Scientist: The target is a MarR family winged helix-turn-helix transcriptional regulator from Actinomycetes, possibly just one domain. The site is mostly helical, with some loops, and mixes aromatic, aliphatic and charged side chains.

Target: MTNAQEQAWGAVYRFTAMTNARLDGALRAESGMSLAEHELLATLDAHGGTARMGELARAMMFSKSGTTRLVAKLEEQNGWVARTLRPSDRRATWAELTPLGRKALATSRPVYRAAVAAVFGGHLPDTGLTRMAGDLEHVIAANGWSADPGTCPDSFAAPGS

Starting minibinder: SSLKEFAVFGAGQQYQRYADLIKDMTREEAVEMFKEMLEEVFGLTKEEAVEVFAEAFKDVLDQ

Predicted complex (target, then binder):
């Protein structure tokens, strides 16, 4: 491990931990949901409002059993998601974003976006942000760690230029 | 190793992310869920998952 690798890892480690804590705090205070709950709803929305439980778990970077528990909780307590069987895929349970879930996401999404924007706060120019995203994505890809499209649907859906 | 250090960090992040879910679980349920997550997400063996879990959550396990 070089000194540069150690510094880069330490920076990414601290940045991620502190950013997640700030996002979670903002979402709880201003939208009544946790970061995990927001990300689940946003992931479903990015998949057209429905996903297989296994796909959702991969996107959440969580176990299938833990993801199933979270879906069940949101279904039972909030009505934000529903579990369904599909005629075309009876072997899998599907999760669907409900109208109440879409409304909840409409409340949380601007809170999430504002919190992300506040973290960066004009501290880096857009070219610096684009370079940082590109460099991290390159390393992720080189290690065979492919993020599912939409694992971070609100903050990185660039037009592709 | 580097994989284990990465997995310890990842487990800590997921614990914070899912804290509300975890508080409604028994200790045994939470332990099994996180070991399963370490295997499924980080590709650890069962033995590696036990080792990483013990390192990541040693303060929690002492309660």
């Amino acid at each position: 491990m070089t000194n540069a690798q150690e510094q880069a890892w330490g920076a990414v480690y601290r940045f991620t931990a502190m950013t997640n804590a700030r996002l979670d705090g903002a979402l709880r205070a201003e939208s009544g949901m946790s970061l995990a709950e927001h990300e689940l709803l946003a992931t479903l929305d990015a998949h057209g409002g429905t996903a297989r439980m296994g796909e959702l778990a991969r996107a959440m970077m969580f176990s299938k059993s833990g993801t199933t528990r979270l879906v069940a909780k949101l279904e039972e307590q909030n009505g934000w998601v529903a579990r369904t069987l599909r005629p075309s895929d009876r072997r899998a349970t599907w999760a669907e974003l409900t109208p109440l879930g879409r409304k909840a996401l409409a409340t949380s999404r601007p809170v999430y976006r504002a919190a992300v924007a506040a973290v960066f706060g004009g501290h880096l120019p857009d070219t610096g942000l684009t370079r940082m995203a590109g460099d991290l994505e390159h390393v992720i890809a080189a290690n065979g760690w492919s993020a599912d499209p939409g694992t971070c649907p609100d903050s990185f859906a660039a037009p592709g230029s | 190793s580097s994989l284990k250090e990465f997995a310890v960090f990842g487990a800590g992040q997921q614990y914070q992310r899912y804290a509300d879910l975890i508080k409604d679980m028994t200790r045994e349920e939470a332990v099994e869920m996180f070991k399963e997550m370490l295997e499924e997400v980080f590709g650890l063996t069962k033995e590696e998952a036990v080792e990483v879990f013990a390192e990541a959550f040693k303060d929690v396990l002492d309660q």

Colleague: Every structure here, like every gain, loss or tie, is computed rather than measured.

Scientist: The first trial changes the binder's first helix: tyrosine in place of Gln14, which hydrogen-bonds to the target's Met60 and Met61 backbone, and lysine in place of Arg17, which rests on target Ala36.

Colleague: They score about level with the start, which remains the running best. Tyr14 keeps the Met61 bond and meets target Phe62, while Lys17 adds a salt bridge to target Glu39. Lost contacts with Met60 may offset that.

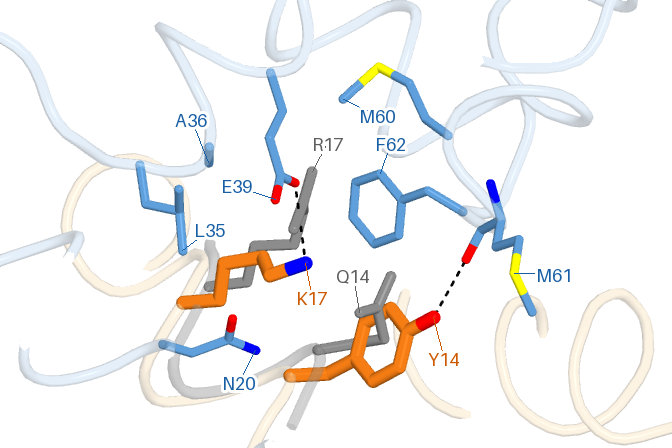
Tyrosine at 14 and lysine at 17 near target Glu39 and Met60 to Phe62, with old side chains gray, new ones orange and target residues blue. Throughout, dashed lines are the polar contacts of just the one model drawn; the text follows the consensus of the predictions, so the two can differ.

Scientist: What about methionine in place of Gln14, with leucine in place of Val41, which lies against target Met61 and Phe62 from the second helix?

Colleague: A predicted loss, with no reliable binding arrangement. Methionine cannot supply glutamine's side-chain hydrogen bonds, which may matter, but either change could be responsible.

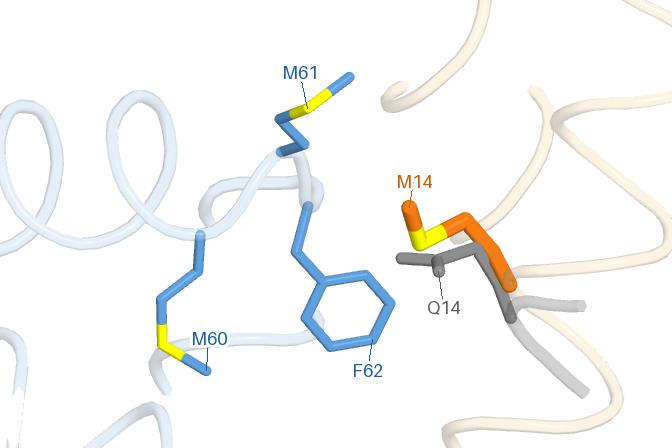
Methionine at 14 beside target Met60, Met61 and Phe62.

Scientist: And histidine in place of Tyr18, which contacts target Ala36, Met60, Phe62 and Leu70?

Colleague: The modelled interface holds steady, so the start stays. His18 retains only Ala36 and Phe62, suggesting that the larger ring's extra reach adds little.

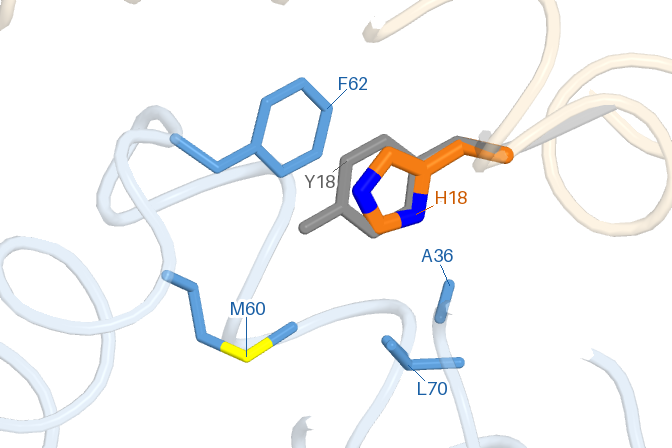
Histidine at 18 among target Ala36, Met60, Phe62 and Leu70.

Scientist: Take histidine in place of Tyr18 again, plus lysine in place of Gln14 and arginine in place of Val41. All three old residues touch the target's Met60 to Phe62 stretch.

Colleague: That scores above the start and becomes the running best. Lys14 keeps both backbone bonds and lies along Met61 and Phe62. Arg41 bonds to the Phe62 backbone, despite approaching the like charge of target Arg58. Long hydrogen-bond donors may suit this stretch, though no single change can take the credit.

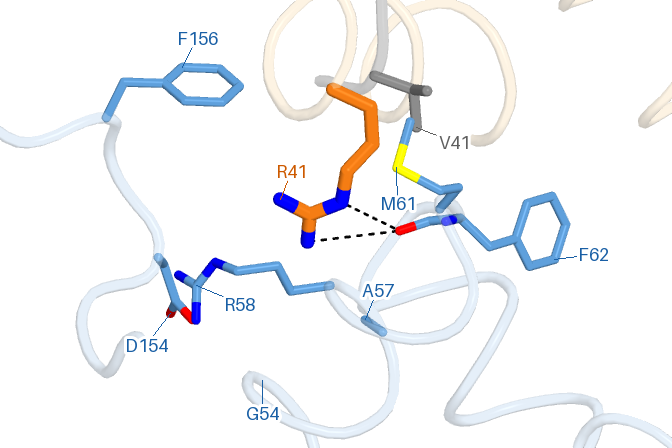
Arginine at 41 near target Arg58, Met61 and Phe62.

Scientist: Next, histidine in place of Gly12, a first-helix residue with no consistent target contact.

Colleague: The modelled interface improves, and His12 is carried forward. It only grazes target Tyr13, so contacts explain little. Replacing flexible glycine might steady the helix.

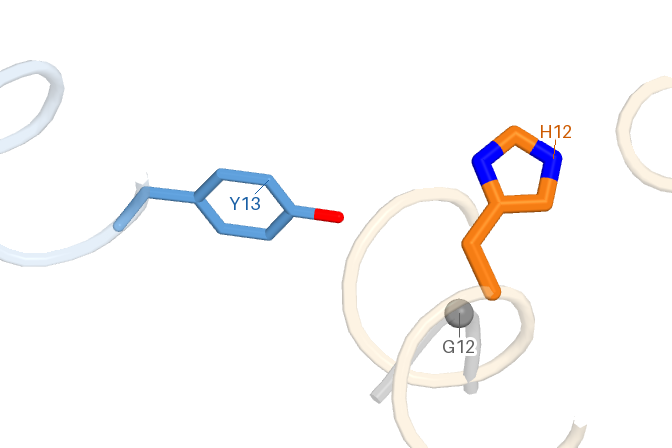
Histidine at 12 beside target Tyr13.

Scientist: How about arginine in place of Phe6, which leans on target Trp9, and tyrosine in place of Arg17, now touching target Leu35 and Ala36 and pairing with Glu39?

Colleague: A large predicted loss. Arg6 meets target Trp145 instead of Trp9, and Tyr17 trades the salt bridge for a hydrogen bond. Charge by the tryptophans or a rigid ring at 17 could be the cost.

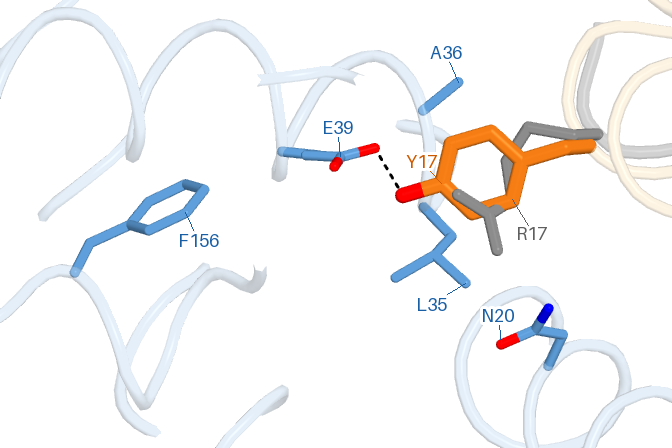
Tyrosine at 17 near target Leu35, Ala36 and Glu39.

Scientist: Now tryptophan in place of Phe6, tyrosine in place of Gln13 and phenylalanine in place of His18. The old residues touch the target at Trp9, lightly at Thr16 and Asn20, and at Phe62, respectively.

Colleague: The design scores far below the running best. Yet Trp6 reaches both target tryptophans, Tyr13 settles against Thr16 and Asn20, and Phe18 adds Ala36, Met60 and Leu70. Those added contacts do not explain the result.

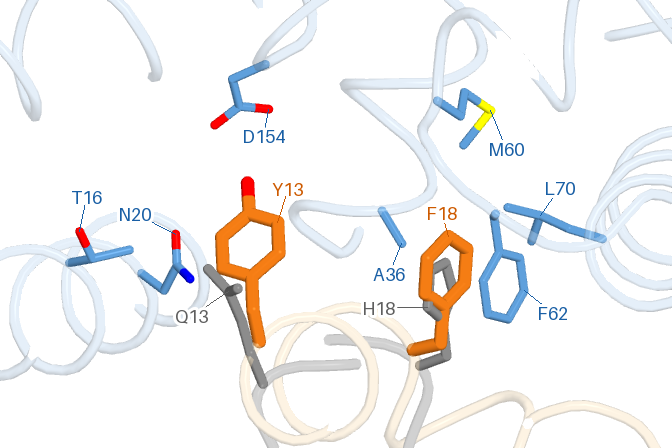
Phenylalanine at 18 and tyrosine at 13 with target Thr16, Asn20, Ala36, Met60, Phe62 and Leu70.

Scientist: Suppose we put tyrosine in place of His18, which touches target Phe62, and valine in place of Arg41, which contacts target Arg58, Met61 and Phe62.

Colleague: The modelled interface deteriorates. Tyr18 regains its wider contacts, but Val41 loses Arg58 and the Phe62 backbone bond. Since tyrosine and histidine tied earlier, losing arginine is the likelier cause.

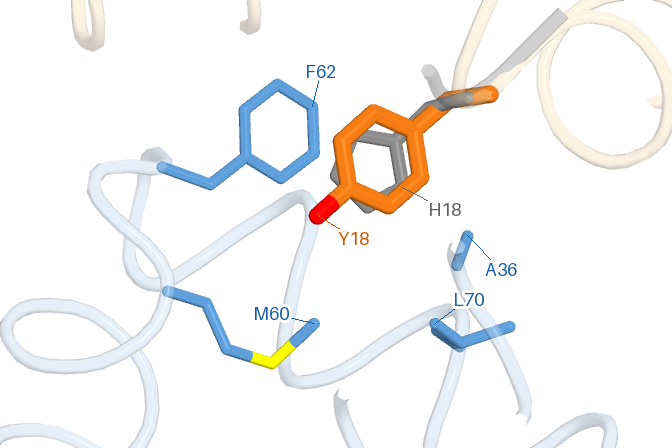
Tyrosine at 18 among target Ala36, Met60, Phe62 and Leu70.

Scientist: What of leucine in place of Phe6, against target Trp9, and glutamate in place of Asp24, which has no lasting target contact?

Colleague: A predicted gain, and both join the running best. Leu6 touches target Trp9 and Trp145, while Glu24 forms a salt bridge with target Lys73, plausibly through its extra length. Binder Gln16 also bonds to the target's Ala17 backbone. Each change's share is unresolved.

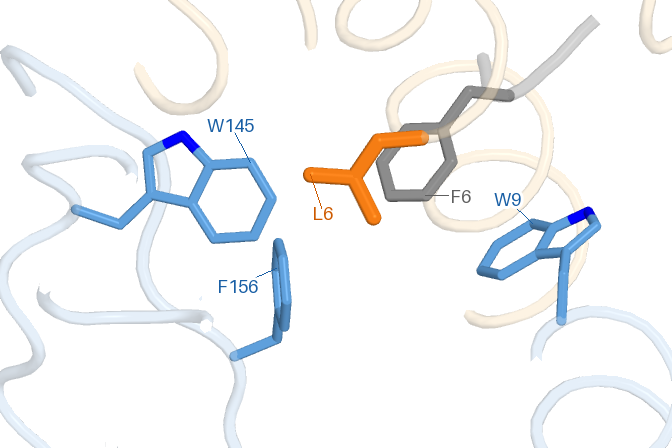
Leucine at 6 near target Trp9 and Trp145.

Scientist: Then glutamine in place of Lys14, which contacts target Met60 through Phe62, and methionine in place of Glu24, the partner of target Lys73?

Colleague: The modelled interface deteriorates sharply. Gln14 still bonds to the target backbone, but Met24 merely rests against Lys73, and the bond from binder Gln16 disappears. Losing the salt bridge may contribute, as may losing lysine.

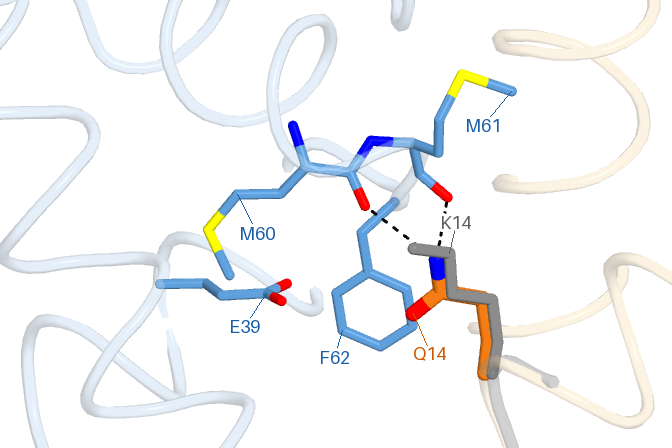
Glutamine at 14 near target Glu39, Met60, Met61 and Phe62.

Scientist: Consider valine in place of Leu6, by the target tryptophans, asparagine in place of Glu29, which pairs with target Arg69, and leucine in place of Phe42, which has no regular target contact.

Colleague: The predicted loss is large, and no dependable pose emerges. Shorter reach at 6, the missing charge at 29 or altered packing within the binder could each play a part.

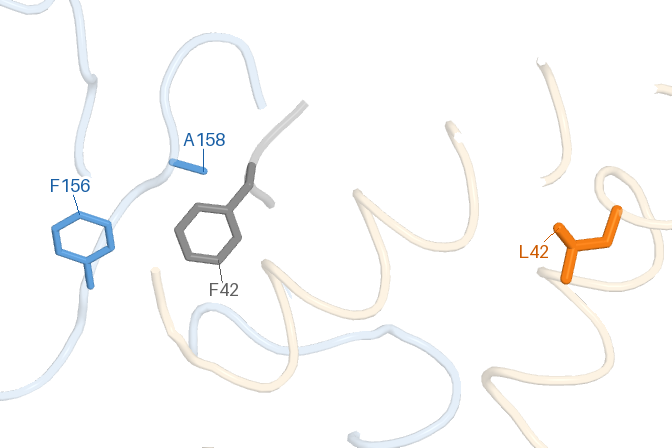
Leucine at 42, laid onto the earlier design's pose, near target Phe156 and Ala158.

Scientist: Try arginine in place of Glu5, which brushes target Trp9, and isoleucine in place of Arg17, which contacts target Asn20, Leu35, Ala36 and Glu39.

Colleague: This scores above the running best and replaces it. Arg5 lies against target Met1 and Trp9, and arginine often suits aromatic faces. Ile17 fits against Asn20 and Ala36, while binder Leu21 gains target Gly66. Either change may drive the gain, but the Glu39 salt bridge appears dispensable.

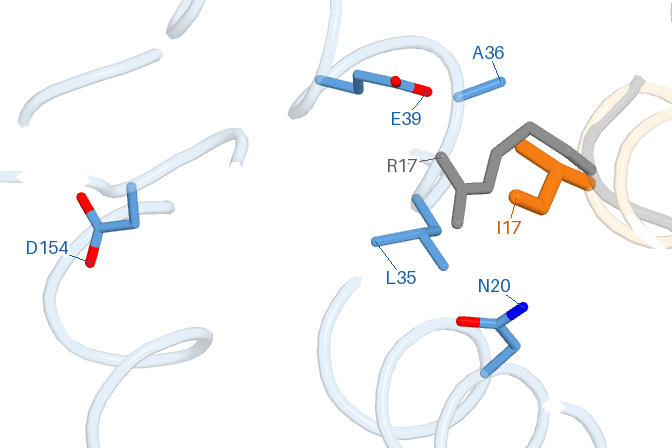
Isoleucine at 17 near target Asn20, Leu35, Ala36 and Glu39.

Scientist: And valine in place of Ile17, against target Asn20 and Ala36?

Colleague: No appreciable predicted difference, so isoleucine stays. Val17 keeps both contacts and adds target Leu35. Either branched side chain seems sufficient.

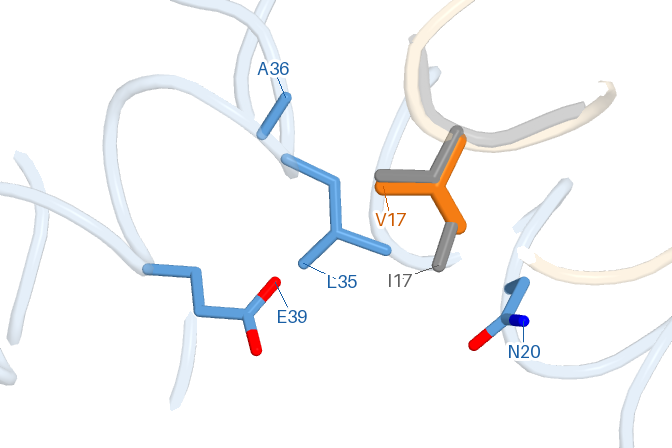
Valine at 17 near target Asn20, Leu35 and Ala36.

Scientist: What about arginine in place of Leu21, which sits among target Phe62, Gly66, Arg69 and Leu70, with lysine in place of Met37, against target Phe62 and Ser63?

Colleague: They score far below the running best, without a trustworthy pose. Both put positive charge into a largely nonpolar contact near Arg69, which probably disrupts packing.

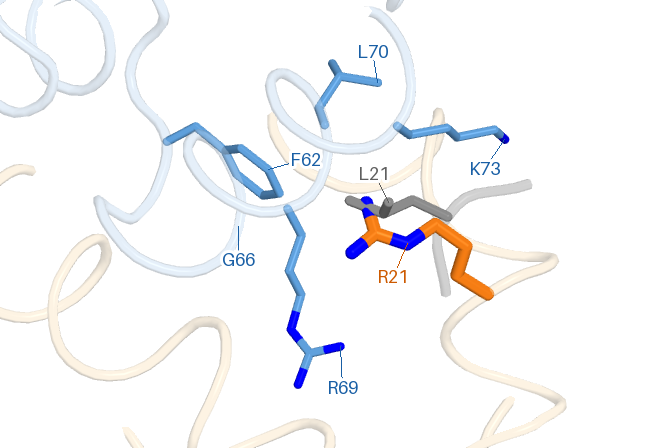
Arginine at 21, laid onto the earlier design's pose, among target Phe62, Gly66, Arg69, Leu70 and Lys73.

Scientist: Next is valine in place of His12, which now hydrogen-bonds to target Tyr13.

Colleague: That single change brings a large predicted loss. Val12 hardly reaches Tyr13, and binder Leu21 loses target Gly66. Histidine's polar ring may matter, and valine, like glycine, is less suited to a helix.

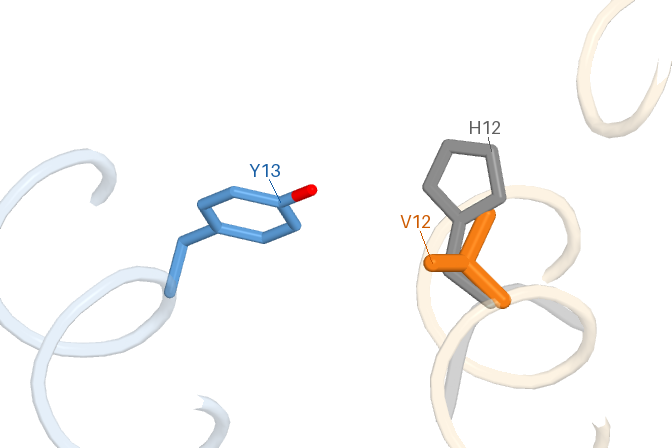
Valine at 12 beside target Tyr13.

Scientist: And tyrosine in place of Arg41, which contacts target Arg58 and Met61 and bonds to the Phe62 backbone?

Colleague: The modelled interface deteriorates greatly. Tyr41 adds backbone bonds to target Ala57 and Arg58, but binder Met37 loses target Phe62 and Ser63, and binder Glu40 loses its bond to the target's Lys64 backbone. The stiff ring may displace the second helix.

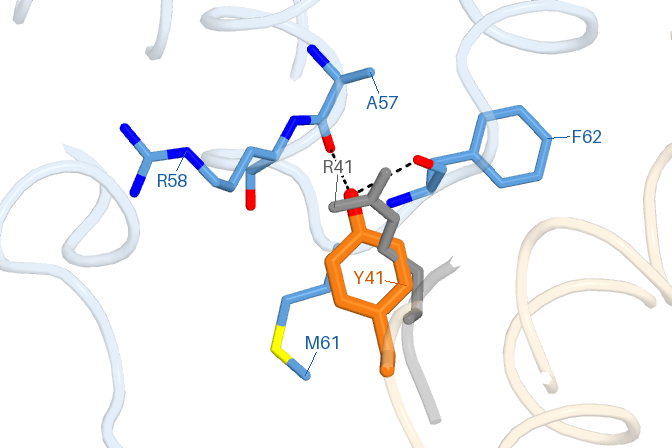
Tyrosine at 41 near target Ala57, Arg58, Met61 and Phe62.

Scientist: How about asparagine in place of Phe9, which covers target Trp9, Tyr13 and Thr16, and glutamate in place of Asp20, which pairs with target Arg28?

Colleague: The pair scores far below the running best. Glu20 keeps the salt bridge, while Asn9 loses Thr16. A small polar group on that aromatic patch is the likelier cause, though it is not isolated.

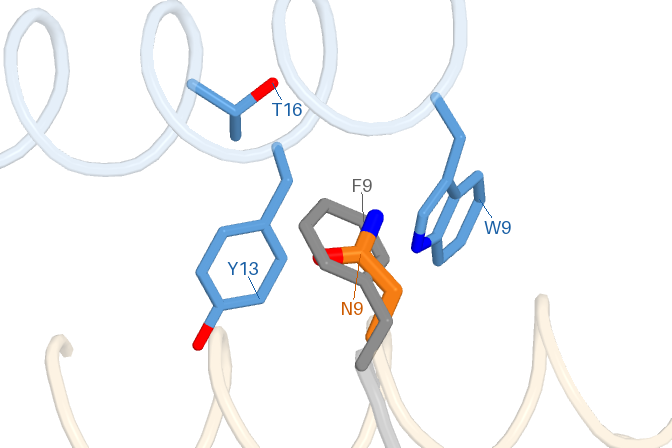
Asparagine at 9 near target Trp9, Tyr13 and Thr16.

Scientist: Then methionine in place of Arg5, against target Met1 and Trp9, and tyrosine in place of Phe9, on that same aromatic patch?

Colleague: A predicted loss. Tyr9 keeps the aromatic contacts and hydrogen-bonds to target Thr16, but Met5 loses Met1 and binder Ile17 loses target Asn20. The new bond may not make up for the lost packing.

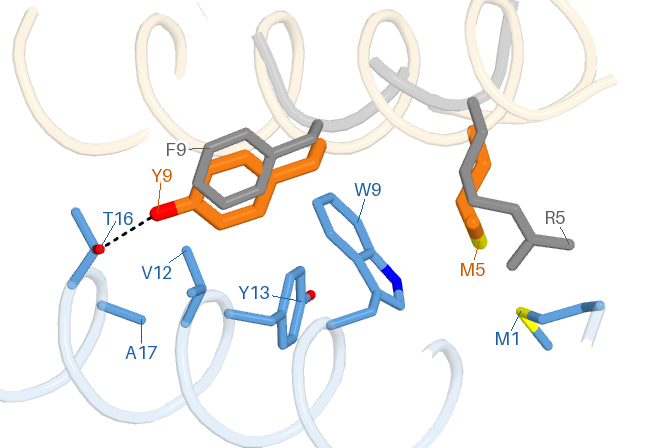
Tyrosine at 9 and methionine at 5 near target Met1, Trp9, Tyr13 and Thr16.

Scientist: Which design is best overall?

Colleague: The one carrying Arg5, Leu6, His12, Lys14, Ile17, His18, Glu24 and Arg41. It scores far above the start, with a confidently predicted interface.

Final binder: SSLKRLAVFGAHQKYQIHADLIKEMTREEAVEMFKEMLEERFGLTKEEAVEVFAEAFKDVLDQ

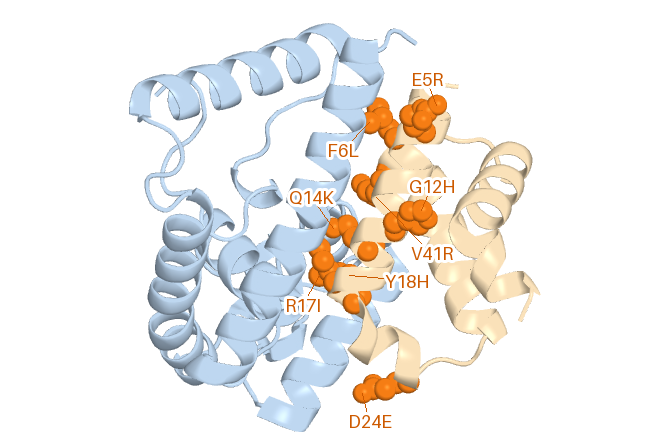
The final complex, with the target pale blue, the binder pale orange and side chains that differ from the start as orange spheres.

Scientist: So what does this target want from a binder?

Colleague: At the target's Trp9, Tyr13 and Trp145, the predictions favor binder Arg5, Leu6, Phe9 and a hydrogen-bonding His12. Around target Phe62, they favor nonpolar Leu21, Met33 and Met37, with long, flexible donors at 14 and 41 reaching the target backbone. Position 17 accepts isoleucine or valine, and 18 needs no more than histidine. Binder acids at 20, 24 and 29 pair with target Arg28, Lys73 and Arg69.

The predictions disfavor valine at 12 and tyrosine at 41. With less certainty, because those changes come in groups, they also argue against charge at 21 and 37, a small polar residue at 9, removing the acids, and adding bulky rings merely to make more contacts.